User: The target is a thioredoxin-like fold domain-containing protein from Candidatus Micrarchaeota, and the binder is an 81-residue minibinder. How does the starting design sit on it?

Target: MDPIFIEVITSPNCPHSPKALKVAREIITKCKFPVILQESSIITEEGQIRAYEFNVDSTPAILINGRVAFVGVPTADELRNAVMEVKEKEEDRNTYFF

Starting design: DDDDIEEIRRLHKEFLGMVERGESPRAVREIFESLEEFIERAIERRRRRGGGEEEEEAERLERFLKIAEIIFRIFLRQYNQ

Backbone model:
Amino acid sequence: MDPIFIEVITSPNCPHSPKALKVAREIITKCKFPVILQESSIITEEGQIRAYEFNVDSTPAILINGRVAFVGVPTADELRNAVMEVKEKEEDRNTYFF
Amino acid sequence: DDDDIEEIRRLHKEFLGMVERGESPRAVREIFESLEEFIERAIERRRRRGGGEEEEEAERLERFLKIAEIIFRIFLRQYNQ
């Protein structure tokens, strides 16, 4: 079973970045499939590259499986629904006729 | 010249440090503009020389500058919040 990747692009001294991480951690415990959470700060080379790659110029930004899902802090329900949509789309793509 | 790359690295490190510490927009803008100027000069120098390797290096410098611009915009948006 392939995990769903949540990436949160953050910046220092941003009061909203910790809130986005908290929401992501909350929904991870409720998923019936593996979810990996990664923080990518713009002070790091990785966060800089991710922000450039996805044209992110405001933090926090939340990516799910390599696509920008939110800029800012979603509610837990909003984030869970976005994760479930990606998971369902992945399962539909992997379901083949017998 | 590789000497310009070393100065760009120094300014970039200083810029990132100032962003991380949350220094004033005026101070961060000053260091960002110095960094931008040095990068632009380095790009121009390489393009005057010409050749495939010089153009590739100029393109890497352009990407580096675009990344720095994104960081600066993110910093300014947070400060105005």

Reply: Mostly through its third helix. There, binder Arg63, Lys66, Ile67, Ile70 and Ile71 cover a target helix bearing Gln48, Ala51 and Tyr52. Binder Ile74 rests against the target's loop residues Ile42, Asp57 and Thr59, while Arg77 forms a salt bridge and a backbone hydrogen bond with that aspartate. Binder Gln78 hydrogen-bonds to target Ser11 and the Pro12 backbone, and touches Cys14.

From the first helix, Leu16, Val19 and Glu20 gather around target Ile43. Glu20 also meets target Pro12 and makes a backbone hydrogen bond to Asn13. All structures and outcomes here are computed, not measured.

User: With that as the baseline, what happens with Ile74Asn and Arg77Gln?

Reply: Predicted binding is far weaker, and the variant has no reliable placement on the target. Asparagine puts a polar amide where isoleucine lay against target Ile42, Asp57 and Thr59, and glutamine lacks the charge for a salt bridge to Asp57. Either change could be responsible.

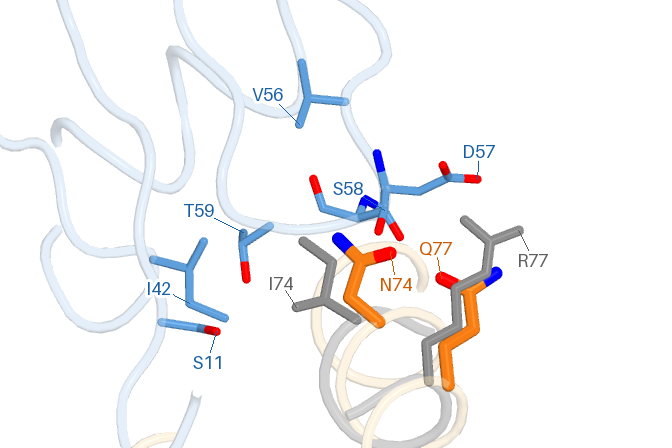
Ile74Asn and Arg77Gln overlaid on the starting pose near Ile42, Asp57 and Thr59, with old side chains gray, new ones orange and target residues blue. Here and below, any dashes link polar atoms that lie close in one sampled model; the text counts only contacts that most of the models share.

User: What about Glu20Tyr with Arg63Met?

Reply: Predicted affinity decreases. Tyr20 keeps the glutamate's contacts with target Pro12, Asn13 and Ile43, and Met63 still lies against target Tyr52, but binder Val19 loses touch with Ile43. The bulky ring may nudge the first helix, though the two substitutions cannot be judged separately.

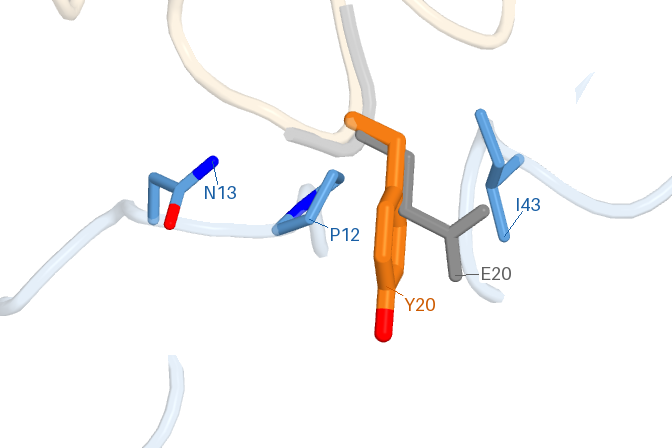
Glu20Tyr beside target Pro12, Asn13 and Ile43.

User: And Arg73Lys?

Reply: Predicted binding is about the same. Arg73 only grazes target Asp57, whereas lysine settles against it and forms a salt bridge. Binder Arg77 already pairs with that aspartate in the baseline, so another positive partner may add little. The arginine stays.

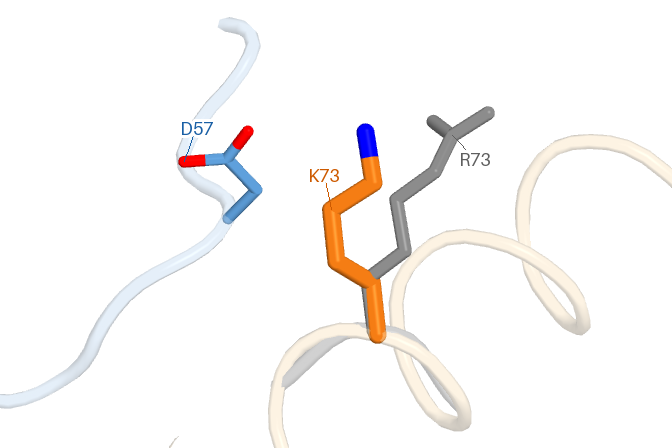
Arg73Lys beside target Asp57.

User: How does Arg21Leu with Ile70Phe fare?

Reply: Predicted affinity decreases sharply, and no dependable pose emerges. In the baseline, Arg21 just brushes target Asn13, while Ile70 fits against target Ala51 and Tyr52. A phenyl ring may be too large for that central spot, but a contribution from Leu21 cannot be excluded.

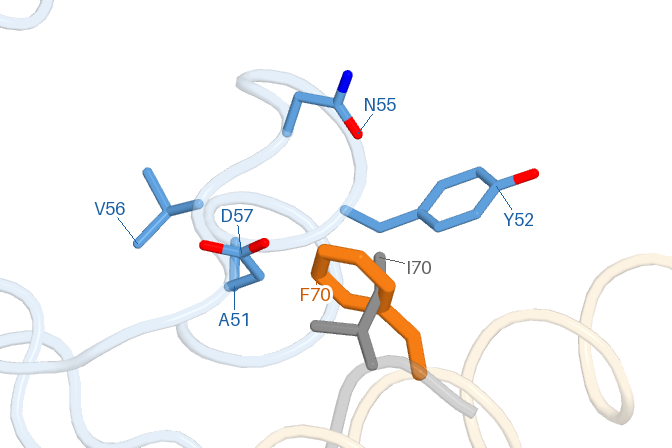
Ile70Phe with target Ala51, Tyr52 and Asp57.

User: What do Arg63Trp and Ile67Tyr do together?

Reply: They make predicted binding much weaker, leaving the binder's position uncertain. Both original residues lean on target Tyr52, and Ile67 also meets Gln48. Two large rings on neighboring helical turns plausibly crowd this surface, although the pair does not show which matters more.

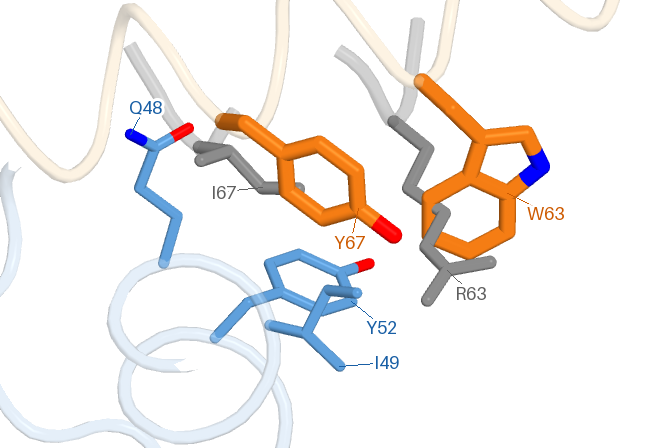
Ile67Tyr and Arg63Trp facing target Gln48, Ile49 and Tyr52.

User: What about Arg63Ile with Tyr79Met?

Reply: Predicted binding is stronger, and this variant becomes the baseline with both substitutions. Ile63 touches target Tyr52 as arginine did, and a compact nonpolar side chain may suit the ring better than a long charged one. Position 79 has no lasting target contact before or after. The contacts do not settle which substitution helps.

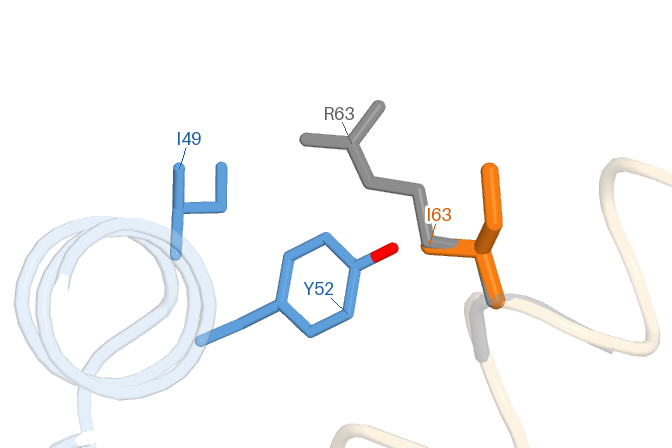
Arg63Ile near target Ile49 and Tyr52.

User: On that baseline, how do Leu16Phe and Glu20Asp do?

Reply: Predicted affinity decreases. Leu16 touches target Gln48 in this baseline, and phenylalanine reaches Ile43 as well. The shorter Asp20 keeps the Ile43 contact and the backbone hydrogen bond to target Asn13, but loses Pro12. Either that loss or the ring's bulk could explain the result.

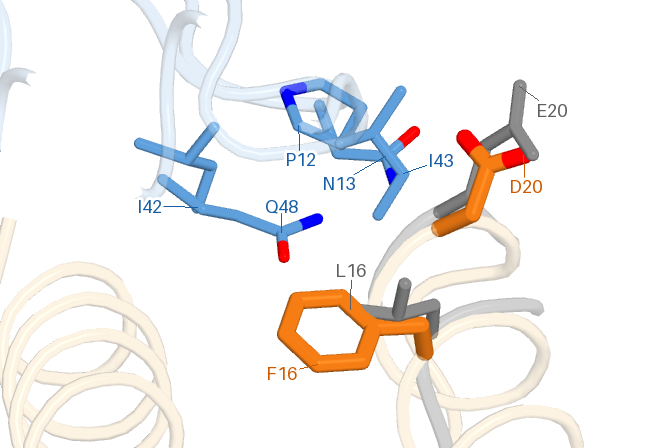
Glu20Asp and Leu16Phe near target Pro12, Asn13, Ile43 and Gln48.

User: What does Arg73Lys do now that Ile63 and Met79 are present?

Reply: Predicted affinity is again essentially unchanged, so it is not kept. Lysine once more turns a glancing contact with target Asp57 into a salt bridge. At an interface edge, the cost of drawing charges out of water can offset their attraction, which may apply here.

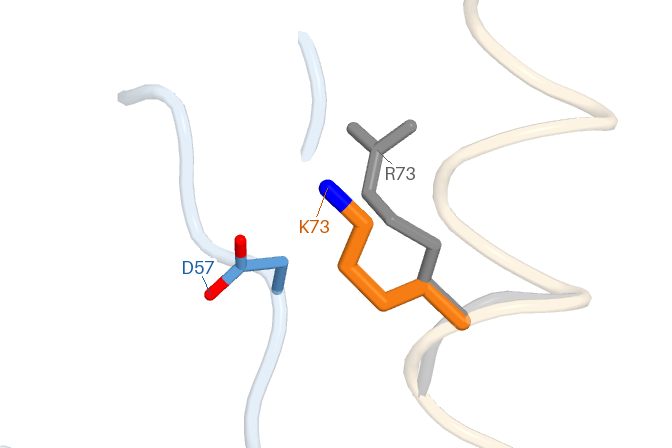
Arg73Lys and target Asp57.

User: And Ile67Thr?

Reply: Predicted binding is far weaker. Threonine still touches target Gln48 and Tyr52, but binder Leu16 loses Gln48 and binder Arg77 no longer nestles against target Asp57. Threonine is branched like isoleucine but smaller and polar, so isoleucine's nonpolar bulk probably helps seat the wider interface.

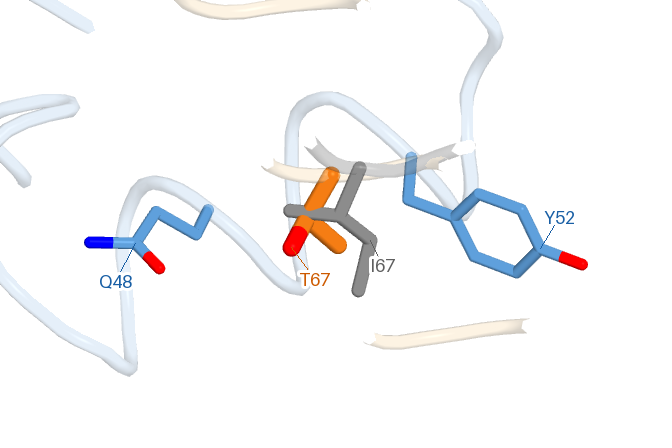
Ile67Thr facing target Gln48 and Tyr52.

User: What about Ile67Tyr by itself?

Reply: It brings a large decrease in predicted affinity. Tyrosine keeps target Tyr52 but trades Gln48 for Ile49, and binder Leu16 also loses Gln48. Taken with the threonine result, this suggests the site needs a nonpolar side chain close to isoleucine's size. This substitution could also account for the earlier result with Trp63.

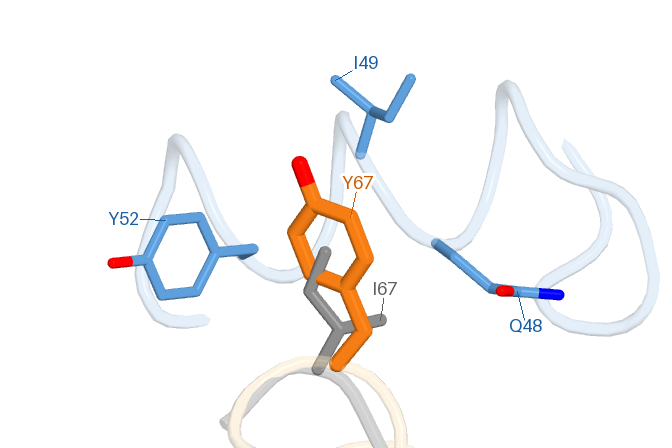
Ile67Tyr among target Gln48, Ile49 and Tyr52.

User: And if Arg21Tyr accompanies Ile67Thr?

Reply: Predicted binding is much weaker than the baseline's. Tyr21 gives up arginine's faint contact with target Asn13, and Thr67 holds only target Tyr52, losing Gln48. Since Ile67Thr alone causes a large drop, it is the likely cause here too.

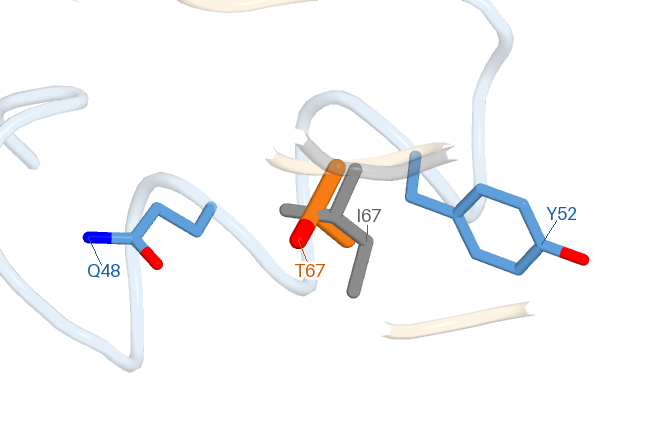
Ile67Thr beside target Gln48 and Tyr52.

User: What happens with Gly22Gln?

Reply: Predicted affinity decreases. Gly22, in the loop after the binder's first helix, scarcely reaches target Asn13, whereas glutamine lies against it. That closer contact does not explain the decline. Glycine allows backbone angles that other residues resist, and this loop may need them.

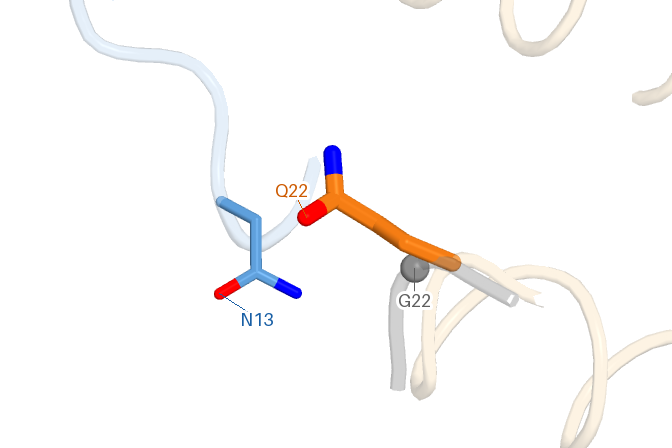
Gly22Gln next to target Asn13.

User: How about Gln78Asp?

Reply: Predicted affinity increases, and Asp78 joins the baseline. Aspartate keeps glutamine's hydrogen bond to target Ser11 and its contact with Cys14, and adds Asn13. Binder Met79 now touches Asn13 too, and the backbone hydrogen bond to that residue passes from binder Glu20 to Val19. Meanwhile Glu20 loses target Pro12, and binder Ile71 loses a contact it had with target Ile42. The shorter side chain, a good hydrogen-bond acceptor, may let the helix end sit more snugly against this loop.

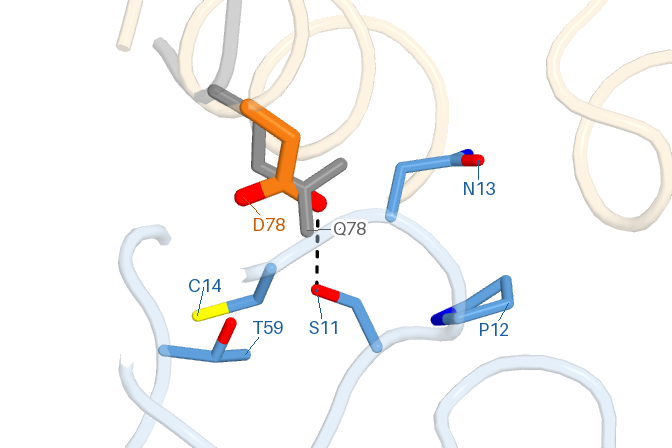
Gln78Asp with target Ser11, Pro12, Asn13 and Cys14.

User: What do Arg9Ala and Ser24Arg change?

Reply: Predicted binding stays about level, and neither is carried forward. Position 9 is in the binder's first helix and position 24 in the following loop. Neither has a steady target contact before or after, which fits the lack of effect.

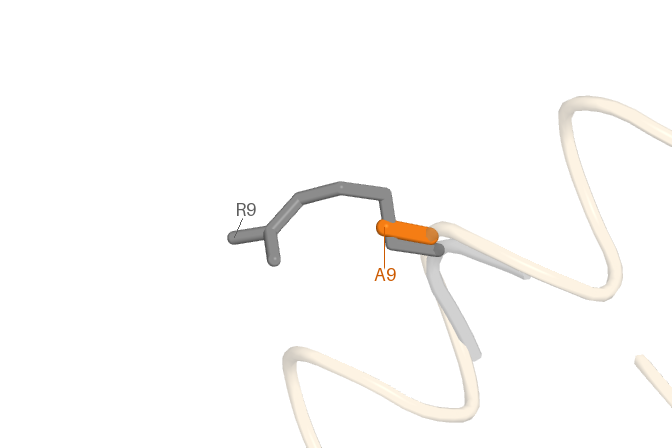
Arg9Ala, with no target residue near enough to draw.

User: And Phe75Met?

Reply: Predicted binding is weaker. Phe75, in the third helix, only skims target Asn13. Methionine makes no lasting target contact, and binder Met79 loses Asn13 as well. The rigid ring may brace this end of the helix in a way that flexible methionine cannot.

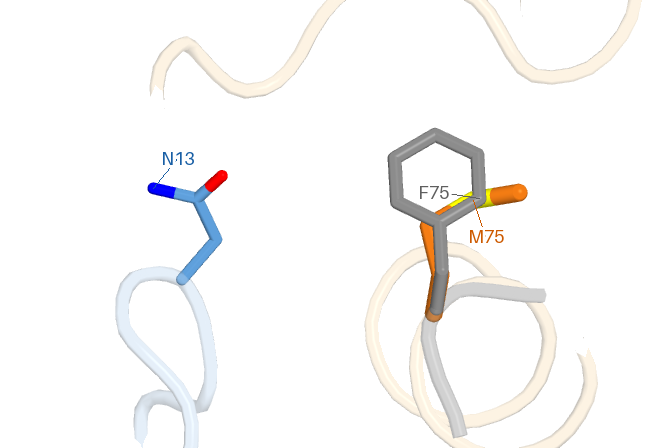
Phe75Met near target Asn13.

User: What about Glu55Gly?

Reply: There is no clear change in predicted affinity, so Glu55 stays. It sits early in the binder's third helix, and neither side chain engages the target. Glycine generally destabilizes helices, but no cost is apparent here.

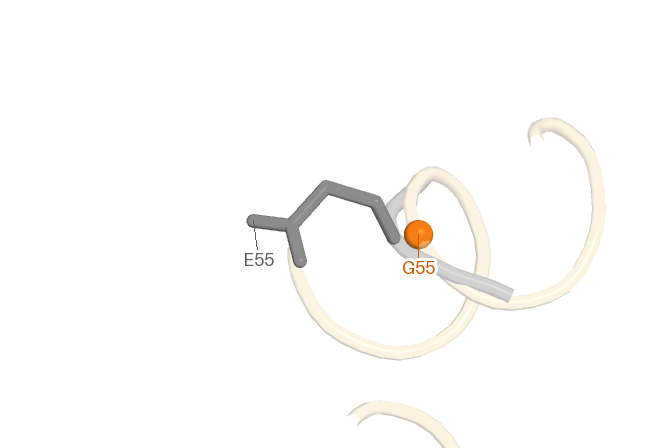
Glu55Gly, with no target residue within drawing range.

User: And Arg21His?

Reply: Predicted binding is much the same, and the baseline keeps arginine. Both side chains make only marginal contact with target Asn13, so neither seems to contribute much to the interface.

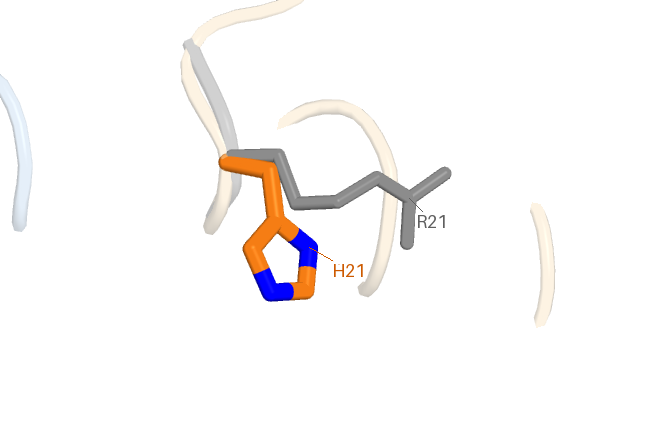
Arg21His, with no target residue close enough to show.

User: Which design is best overall?

Reply: The one carrying Arg63Ile, Gln78Asp and Tyr79Met. Its predicted binding is stronger than the starting design's, and its interface is modelled with confidence.

Final design: DDDDIEEIRRLHKEFLGMVERGESPRAVREIFESLEEFIERAIERRRRRGGGEEEEEAERLEIFLKIAEIIFRIFLRDMNQ

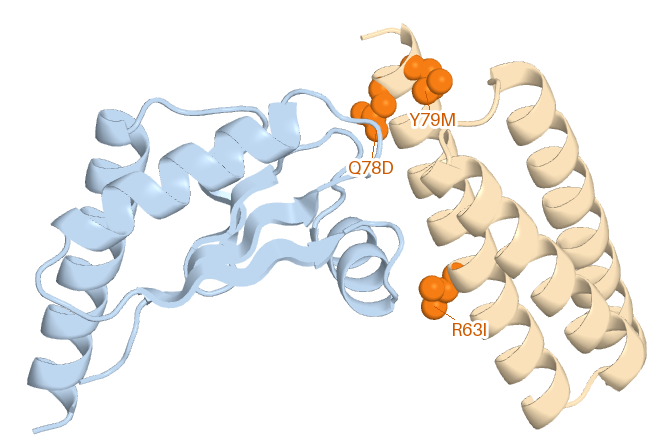
The final complex, with the target pale blue, the binder pale orange and side chains that differ from the start as orange spheres.

User: So what does this target want from a binder?

Reply: The predictions favor a helix with a stripe of medium-sized nonpolar side chains. Binder Ile63, Ile67, Ile70 and Ile71, flanked by Lys66, cover target Gln48, Ala51 and Tyr52, and Ile74 extends the stripe to target Ile42, Asp57 and Thr59. The evidence is clearest at 67, where both threonine and tyrosine sharply reduce predicted affinity. Support for isoleucine at 63, 70 and 74 comes from paired substitutions and is less certain.

Beyond the stripe, they favor a short acidic side chain at 78 to hydrogen-bond with target Ser11. The best design also has Arg77 bonding to the target's Asp57 backbone, Val19 and Met79 meeting Asn13, and Glu20 against Ile43.

They favor keeping Gly22 and Phe75, perhaps for the binder's own shape, and avoiding large rings or small polar residues within the stripe. Extra contact is not enough in itself: a salt bridge from 73 leaves predicted binding unchanged, and a glutamine reaching out from 22 makes it weaker.